# Antibody Fv substitutions against an acylphosphatase

The target was an acylphosphatase from an Elusimicrobiota bacterium.

Target sequence (residues cited without a prefix): MDKIIIKIYGRVQGIGYRWFIYEIAQKYSLCGWVQNMDDGSVECGVKGLGDDINKFIDEIKKNYILAVVENIEIIKAENVEFPENFIIRR

Starting Fv (heavy chain H: and light chain L:, each numbered sequentially): VH: EVQLVESGGGLVQPGGSLRLSCAASGFDFERSNIHWVRQAPGKGLEWVAYIEPDSGVTSYADSVKGRFTISADTSKNTAYLQMNSLRAEDTAVYYCARNYFGYDWATGTFGGLAMDYWGQGTLVTVSS VL: DIQMTQSPSSLSASVGDRVTITCRASQSIKDVLAWYQQKPGKAPKLLIYSASTLQSGVPSRFSGSRSGTDFTLTISSLQPEDFATYYCQQALGPPLTFGQGTKVEIK

Co-folded model of the target and the binder:
């Protein structure tokens, strides 16, 4: 089980993107969260199988027609507590 | 059954203020954007503003920026449009409408690409 | 801002006619285009989203298509209940701009 935090920059808030990310996380059985950040970015933490996380990242970068994803930062999150499901914060 | 009900329209003098309400029911209010769209008598549709109630993210048409404020109360499933410094050109029927961010399991597609439900509108008249 | 240029502004037609309404975006909006129908004194009703997908409950005589930034609404055989005003709208991002509308009148 891998754990990462992904910070997504661009035109990504106010367009239903957190709900899209939620559905993709369900598709790949990932635990974690998604949250709008005050700087206009979207942050998500994901815990799951490495291959599923890679597919998740690919889908959220490419497959939401309203989003303009300009940049993504990925950080390993080995010492972070993750929820047992996937939740939308704030 | 999805419903959107506008209220708060009426007659107001130029420079005055009015607050419109859009009461929503039958869907997950926080999984949507709520829009205001207006239509002046005999004219076409003009988008005014939207709010994502979940996050509070908003956007406004240039014609209303600085005068109108959209807000939402998620505990009441209601969006509001505060209209200040009203002008004769703001005279219109004001509709609220939703984009809904639902997932269609039958087609494997994610929604929210159109305003699929509209209220019946509330008339705002700005006149001396 | 994305401008939506709709044509014609009005047309007259008879029941049974094929009617075509066009809408052009000033820049790419991908497929994120909606068509609405509005009858006098009523709220707009969604007909088509994503350029070509019929909303649930909309008759199959309505169809939509896209060629680049040009979008078309077609009514294959006009019915009495189709006399209304039609609007396109880009839904890709704010400001969510509408075309000026096309009034379809009885000949």
């Amino acid at each position: 089980m891998d754990k990462i935090i992904i910070k997504i920059y661009g035109r990504v808030q106010g367009i239903g993107y957190r709900w899209f990310i939620y559905e993709i996380a369900q598709k790949y059985s990932l635990c974690g969260w998604v949250q709008n950040m005050d700087d206009g970015s979207v942050e998500c933490g994901v815990k799951g199988l490495g291959d599923d996380i890679n597919k998740f990242i690919d889908e959220i970068k490419k497959n939401y027609i309203l989003a303009v994803v300009e940049n993504i930062e990925i950080i390993k999150a080995e010492n972070v507590e993750f929820p047992e499901n996937f939740i939308i914060r704030r | 059954e999805v419903q959107l009900v506008e209220s708060g329209g009426g007659l107001v003098q130029p420079g005055g203020s009015l607050r419109l309400s859009c009461a929503a029911s039958g869907f997950d209010f926080e999984r949507s954007n709520i829009h205001w769209v207006r239509q002046a008598p005999g004219k076409g549709l003009e988008w005014v503003a939207y709010i994502e109630p979940d996050s509070g993210v908003t956007s406004y048409a240039d014609s209303v920026k600085g005068r109108f404020t959209i807000s939402a109360d998620t505990s009441k499933n209601t969006a509001y449009l505060q209209m200040n410094s009203l002008r004769a050109e703001d005279t219109a029927v004001y509709y609220c409408a939703r984009n809904y961010f639902g997932y269609d399991w039958a087609t494997g597609t994610f929604g929210g690409l159109a305003m699929d439900y509209w209220g019946q509108g509330t008339l705002v008249t700005v006149s001396s | 801002d994305i401008q939506m240029t709709q044509s014609p502004s009005s047309l007259s037609a008879s029941v049974g006619d094929r009617v075509t309404i066009t809408c052009r975006a000033s820049q790419s909006i991908k497929d994120v285009l909606a068509w609405y129908q509005q009858k006098p004194g009523k709220a707009p009703k969604l007909l088509i989203y994503s350029a070509s997908t019929l909303q649930s409950g909309v008759p199959s005589r309505f169809s939509g298509s896209r060629s680049g930034t040009d979008f078309t609404l077609t009514i294959s055989s006009l019915q009495p209940e189709d006399f209304a005003t039609y609007y396109c709208q880009q839904a890709l991002g704010p400001p969510l701009t509408f075309g000026q509308g096309t009034k379809v009148e009885i000949k």

All structures and binding effects described here were computed, not observed experimentally.

## H:R31L/H:Y50T/H:D54E

The starting Fv served as the template, the best design so far. In CDR-H1, H:R31 lay against W19 and formed a salt bridge with E23. In CDR-H2, H:Y50 hydrogen-bonded to the G14 backbone, while H:D54 paired with R18 and touched R90.

The predicted effect was strongly negative. The mutant could not be placed reliably on the target, so lost polar contacts were only a plausible cause.

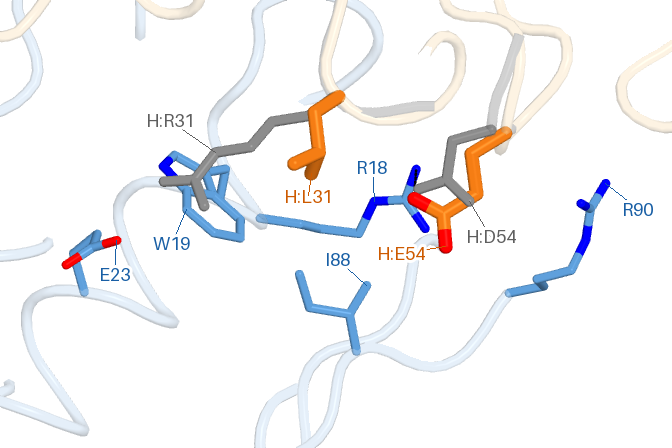
H:D54E and H:R31L near R18, W19, E23 and R90, with old side chains gray, new ones orange and target residues blue. The close-ups each come from a single predicted structure, whose polar contacts are dashed; the text counts only contacts that most of the models share.

## H:F101Y/H:L113F

In CDR-H3, H:F101 rested on I15, G16 and W19, and H:L113 on I65 and L66.

This mutant was predicted to bind more weakly. H:Y101 added hydrogen bonds to the G14 and G16 backbone, but H:N33 and H:E52 lost theirs, and H:F113 traded I65 for I15. The new hydroxyl may merely have displaced existing partners.

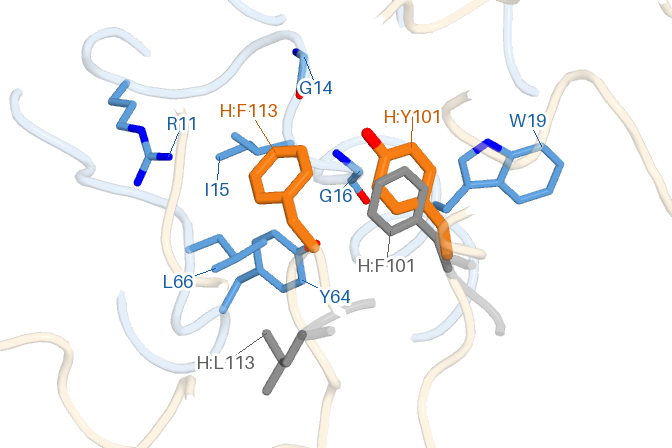
H:F101Y and H:L113F with target G14, I15, G16, W19 and L66.

## H:E30D

H:E30, in CDR-H1, only grazed W19.

Shortening it left predicted binding essentially unchanged, and the template was retained. H:D30 remained equally peripheral, which probably explained the tolerance, although L:L92 lost its backbone hydrogen bond to R11.

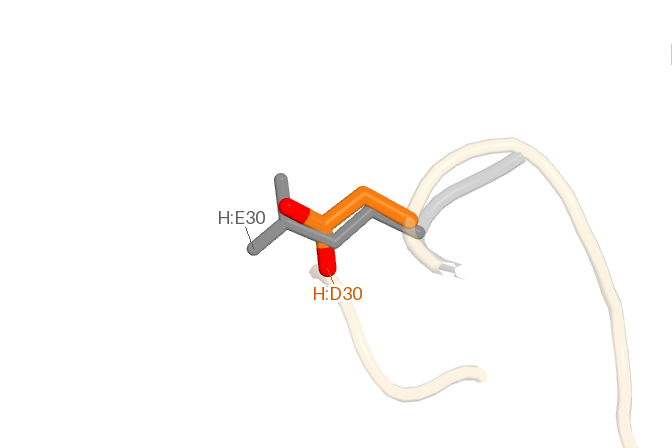
H:E30D, with no target residue near enough to draw.

## H:E52Y/H:G111Y

H:E52 touched G14, hydrogen-bonded to the G16 backbone and paired with R18. H:G111, in CDR-H3, brushed Y64.

The two tyrosines were computed to be highly unfavorable, and no dependable binding geometry emerged. Removing the acid beside R18 could have been responsible, as could crowding from either ring.

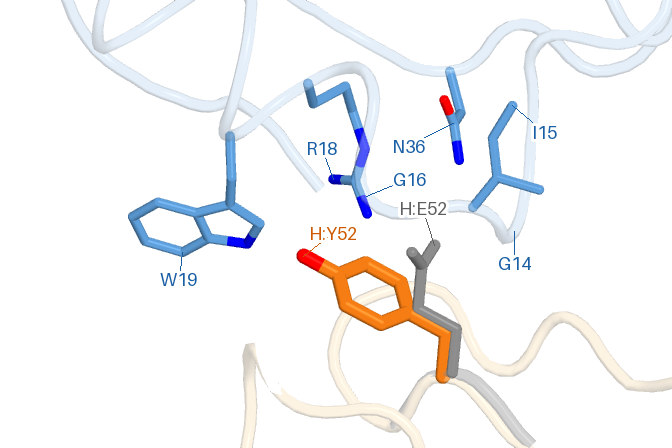
H:E52Y, overlaid on the template's pose, near G14, G16 and R18.

## H:V57I/L:L92Y/L:G93D

H:V57, in CDR-H2, contacted G14. In CDR-L3, L:L92 touched L66 and hydrogen-bonded through its backbone to R11, which L:G93 scarcely reached.

Together these substitutions were predicted to boost binding, and the mutant became the template. L:D93 formed a salt bridge with R11, H:I57 extended to Q13, and L:Y92 kept the backbone bond while leaving L66. The added charge pair and packing plausibly outweighed the loss of the hydrogen bond from H:E52 to G16.

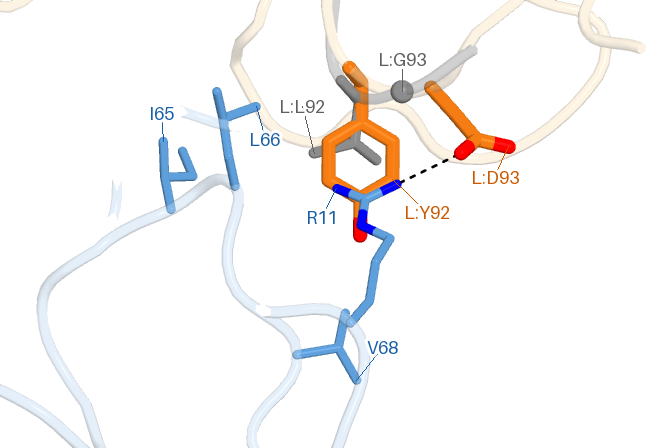
L:L92Y and L:G93D with target R11, I65, L66 and V68.

## H:S55V/H:F110Q/H:G112T

H:S55 lay at the fringe of R18 and N36, and H:G112 at the fringe of L66. H:F110, in CDR-H3, covered W19, F20, E23 and Y64.

The combination was expected to hurt binding severely. H:V55 reached R90, but neither H:Q110 nor H:T112 held a stable contact, and H:L113 left I65. Uncovering the aromatic patch was a likely cost.

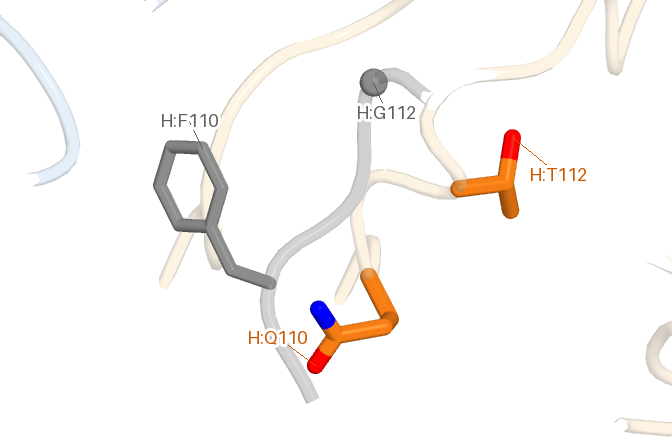
H:F110Q and H:G112T, with the template overlaid on the new pose and no target residue near enough to draw.

## H:E52Q/H:I57N/L:D93W

H:E52 and L:D93 formed salt bridges with R18 and R11, respectively, while H:I57 sat against Q13 and G14.

Much weaker binding was predicted. H:Q52 and H:N57 touched only G14, and L:W93 lay against R11. Neutral side chains could not replace the charge pairs, which probably accounted for much of the decline.

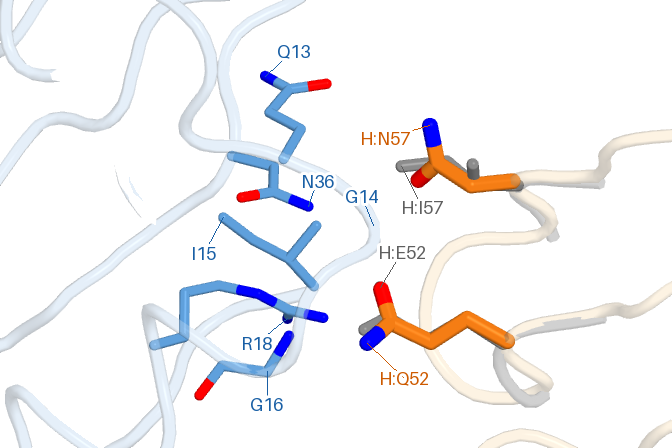
H:E52Q and H:I57N with target Q13, G14, G16 and R18.

## H:D54K/H:F110W

H:D54 paired with R18 and touched R90, and H:F110 spanned W19, F20, E23 and Y64.

The predicted effect was large and negative. H:W110 kept the same partners, whereas H:K54 touched I88 and R90 without pairing with R18. A salt bridge from H:E30 to R90, present in this template, also vanished. A positive charge among arginines was the likelier culprit, though tryptophan's bulk may have contributed.

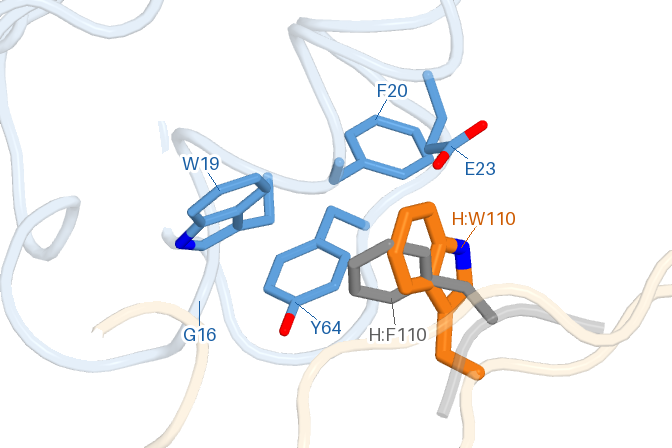
H:F110W with target W19, F20, E23 and Y64.

## H:F101R/H:F110I/L:Y92H

H:F101 and H:F110 both contacted W19, with the former also on I15 and G16 and the latter on F20, E23 and Y64. The L:Y92 backbone bonded to R11.

These replacements were predicted to diminish binding sharply, and the mutant's position on the target was uncertain. Arginine may have been a poor fit for the largely nonpolar site around I15 and W19.

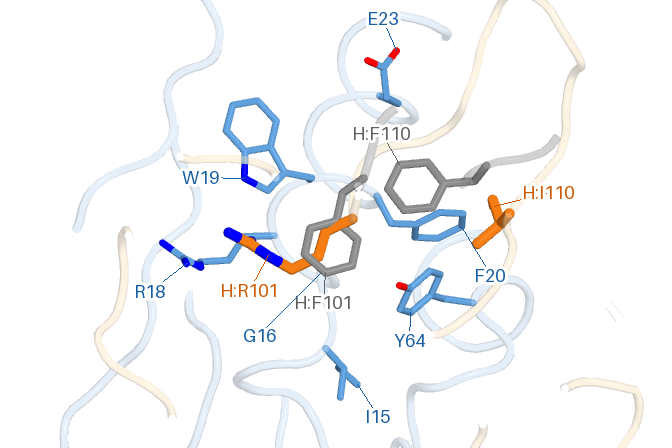
H:F110I and H:F101R, overlaid on the template's pose, near I15, W19, F20 and Y64.

## H:D54E/L:Y92E/L:D93Q

H:D54 paired with R18 and contacted R90. L:Y92 and L:D93 held R11 through a backbone hydrogen bond and a salt bridge, respectively.

This set was computed to be very unfavorable. Yet H:E54 bridged to both R18 and R90, and L:E92 took over the R11 pairing as L:Q93 withdrew. The backbone bond was lost and L:K30 came close to the like-charged R11, suggesting that the placement of charges mattered more than simply having salt bridges.

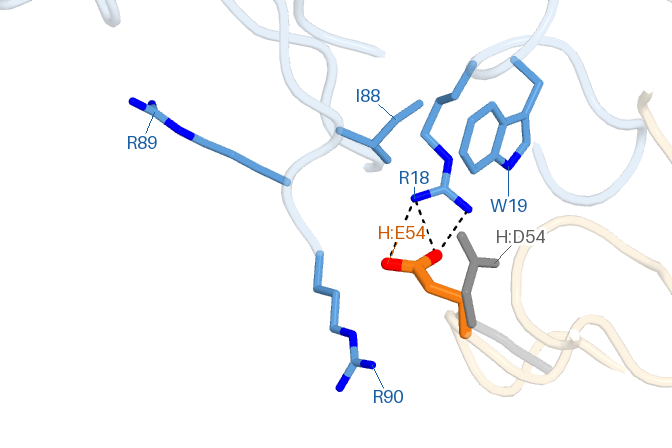
H:D54E with target R18, W19 and R90.

## H:A106S/H:F110P

In CDR-H3, H:A106 had no lasting target contact, while H:F110 lay across W19, F20, E23 and Y64.

The pair was predicted to bind more tightly and was adopted as the template. H:S106 stayed off the target, and H:P110 kept only F20 and Y64. However, H:Y103 now reached F20, and H:W105 packed against E23 and hydrogen-bonded to it. The small, rigid proline may have let its neighbors settle onto the target helix, though serine's contribution was not separated.

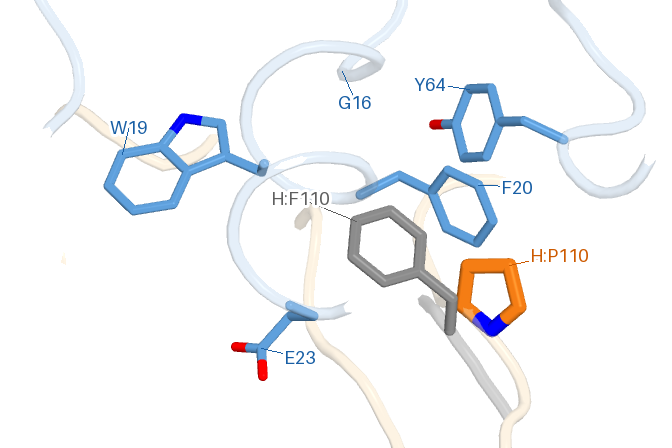
H:F110P with target W19, F20, E23 and Y64.

## H:D54E/H:P110W/L:D31I

H:D54 now paired with both R18 and R90, and H:P110 contacted F20 and Y64. L:D31, in CDR-L1, skimmed I65.

The substitutions were expected to hurt binding. H:W110 covered more of the target and hydrogen-bonded to Y64, and L:I31 packed against I65. But H:E54 lost the R90 pairing, H:Y103 left F20 and H:W105 left Q26. The large ring may have gained its contacts at its neighbors' expense.

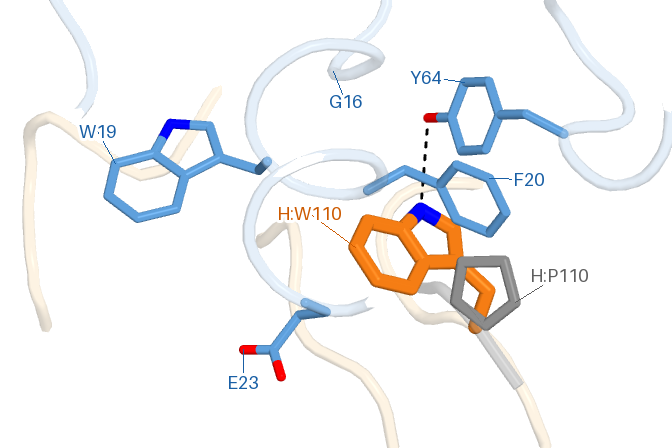
H:P110W with target W19, F20, E23 and Y64.

## H:F101Q

H:F101 lay against I15, G16 and W19.

On its own, glutamine had a negative predicted effect. H:Q101 retained only W19, H:N33 lost its bond to G14, and both salt bridges to R90 disappeared. New contacts from H:D54 to W19 and L:Y92 to L66 apparently did not compensate. The phenyl ring seemed to fill this site and steady the surrounding contacts.

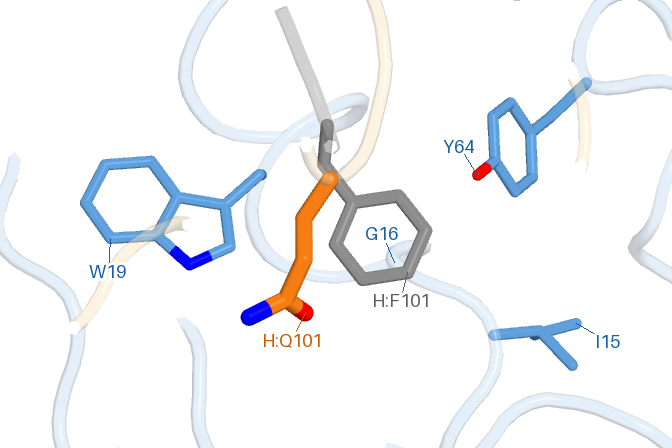
H:F101Q with target I15, G16, W19 and Y64.

## H:R31W/H:W105S

Both original residues engaged E23. H:R31 formed a salt bridge with it while touching W19, and H:W105 hydrogen-bonded to it while also lying along Q26 and K27.

A steep loss of binding was predicted. H:W31 touched W19 and I88, H:S105 made no persistent contact, H:Y103 left F20 and E23, and H:P110 left F20. The mutant had probably lost much of its hold on the helix.

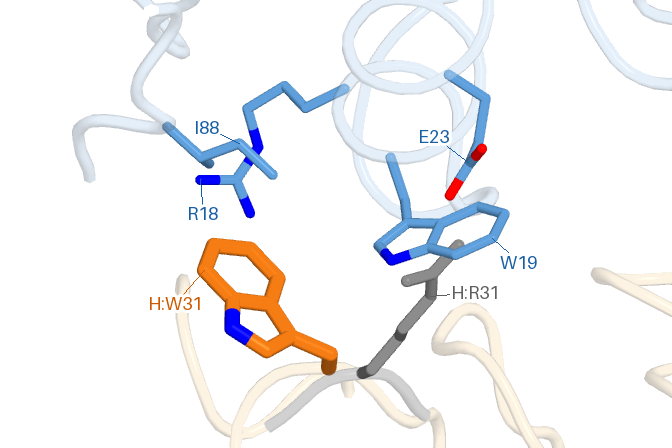
H:R31W with target R18, W19, E23 and I88.

## H:N99Q

H:N99, near the start of CDR-H3, made no consistent contact with the target.

Lengthening it was computed to be favorable, and this mutant became the template. H:Q99 only just reached L66, so the contacts did not explain the gain.

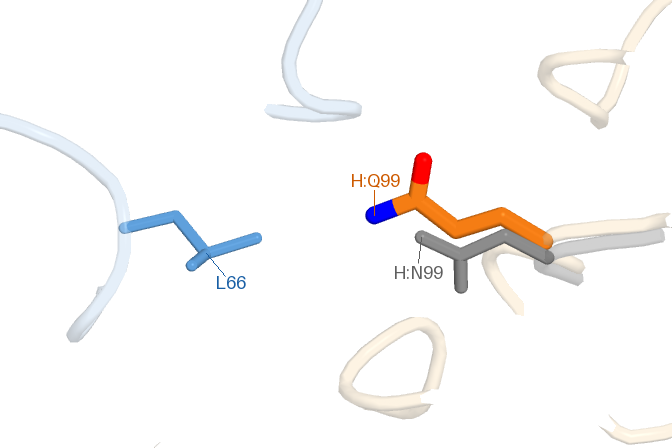
H:N99Q with target L66.

## H:R31N/H:G112L/L:K30R

H:R31 contacted W19 and paired with E23, and H:G112 brushed L66. L:K30, in CDR-L1, lay against I65 and hydrogen-bonded to its backbone.

The mutant was predicted to bind far more weakly. L:R30 preserved lysine's contacts, but H:N31 lost the salt bridge and H:L112 found no stable partner. H:Y103 also left F20, and H:W105 left Q26. Losing the charge pair may have hurt, as may replacing a flexible glycine.

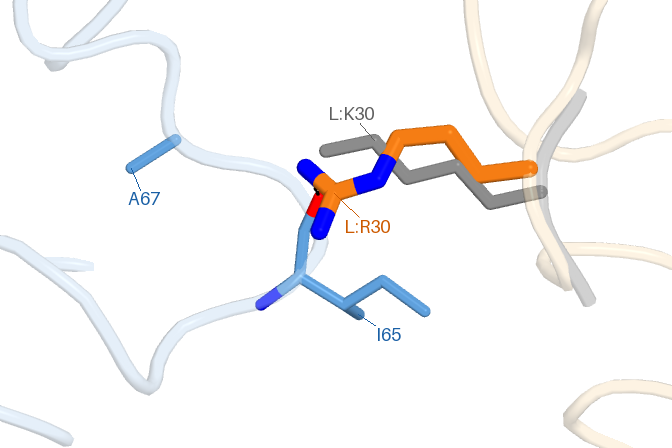
L:K30R with target I65 and A67.

## H:E30K

In this template, H:E30 formed a salt bridge with R90.

Charge reversal was computed to be roughly neutral, and the template stayed. H:K30 only grazed W19, and H:D54 also lost R90, suggesting that pairing with this arginine contributed little.

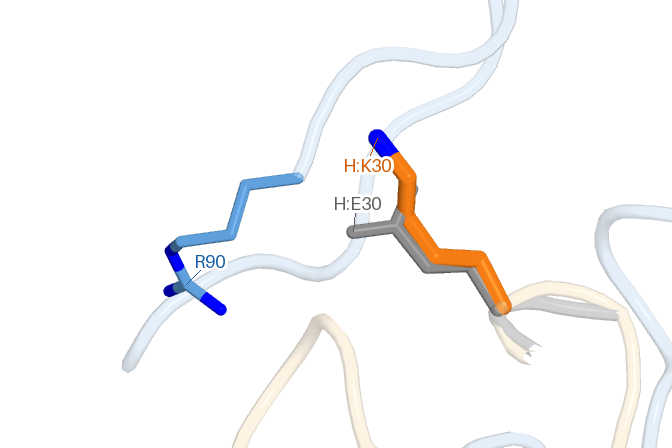
H:E30K with target R90.

## The final design and the target's preferences

The best design was the mutant that introduced H:N99Q, carrying H:V57I/H:N99Q/H:A106S/H:F110P/L:L92Y/L:G93D in all. It was predicted to bind far more tightly than the starting Fv, with a confidently modelled interface.

Final sequence: VH: EVQLVESGGGLVQPGGSLRLSCAASGFDFERSNIHWVRQAPGKGLEWVAYIEPDSGITSYADSVKGRFTISADTSKNTAYLQMNSLRAEDTAVYYCARQYFGYDWSTGTPGGLAMDYWGQGTLVTVSS VL: DIQMTQSPSSLSASVGDRVTITCRASQSIKDVLAWYQQKPGKAPKLLIYSASTLQSGVPSRFSGSRSGTDFTLTISSLQPEDFATYYCQQAYDPPLTFGQGTKVEIK

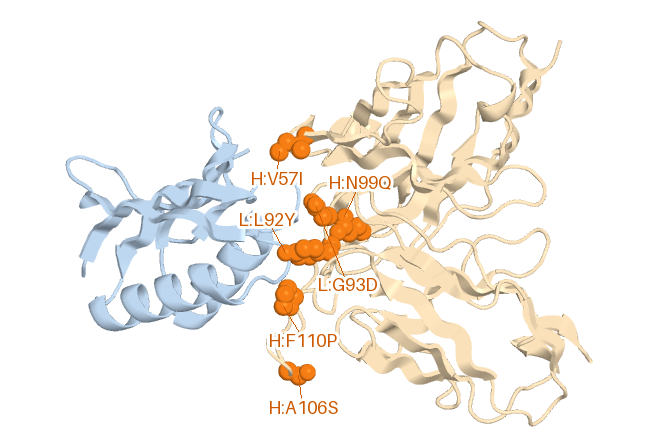
The final complex, with the target pale blue, the binder pale orange and side chains that differ from the start as orange spheres.

The predictions favored complementary charges: acids at H:52 and H:54 for R18, an acid at L:93 for R11, and arginine at H:31 for E23. These preferences were inferred from combined substitutions. H:30, facing R90, tolerated either charge.

They also favored phenylalanine at H:101 over I15, G16 and W19, and a compact proline at H:110 that accompanied closer packing of H:Y103 and H:W105 on the helix. H:L113, L:V32 and L:K30 covered the I65–L66 loop, while H:N33, H:Y50 and H:I57 met the loop around G14. Glutamine was preferred to asparagine at H:99 for reasons that remained unclear.

Changes to avoid, according to the predictions, included glutamine at H:101 and, less certainly because they came in combinations, tryptophan at H:110, lysine or glutamate at H:54, removal of H:W105, and larger residues at H:G111 or H:G112. Extra contacts at one position were often accompanied by losses nearby.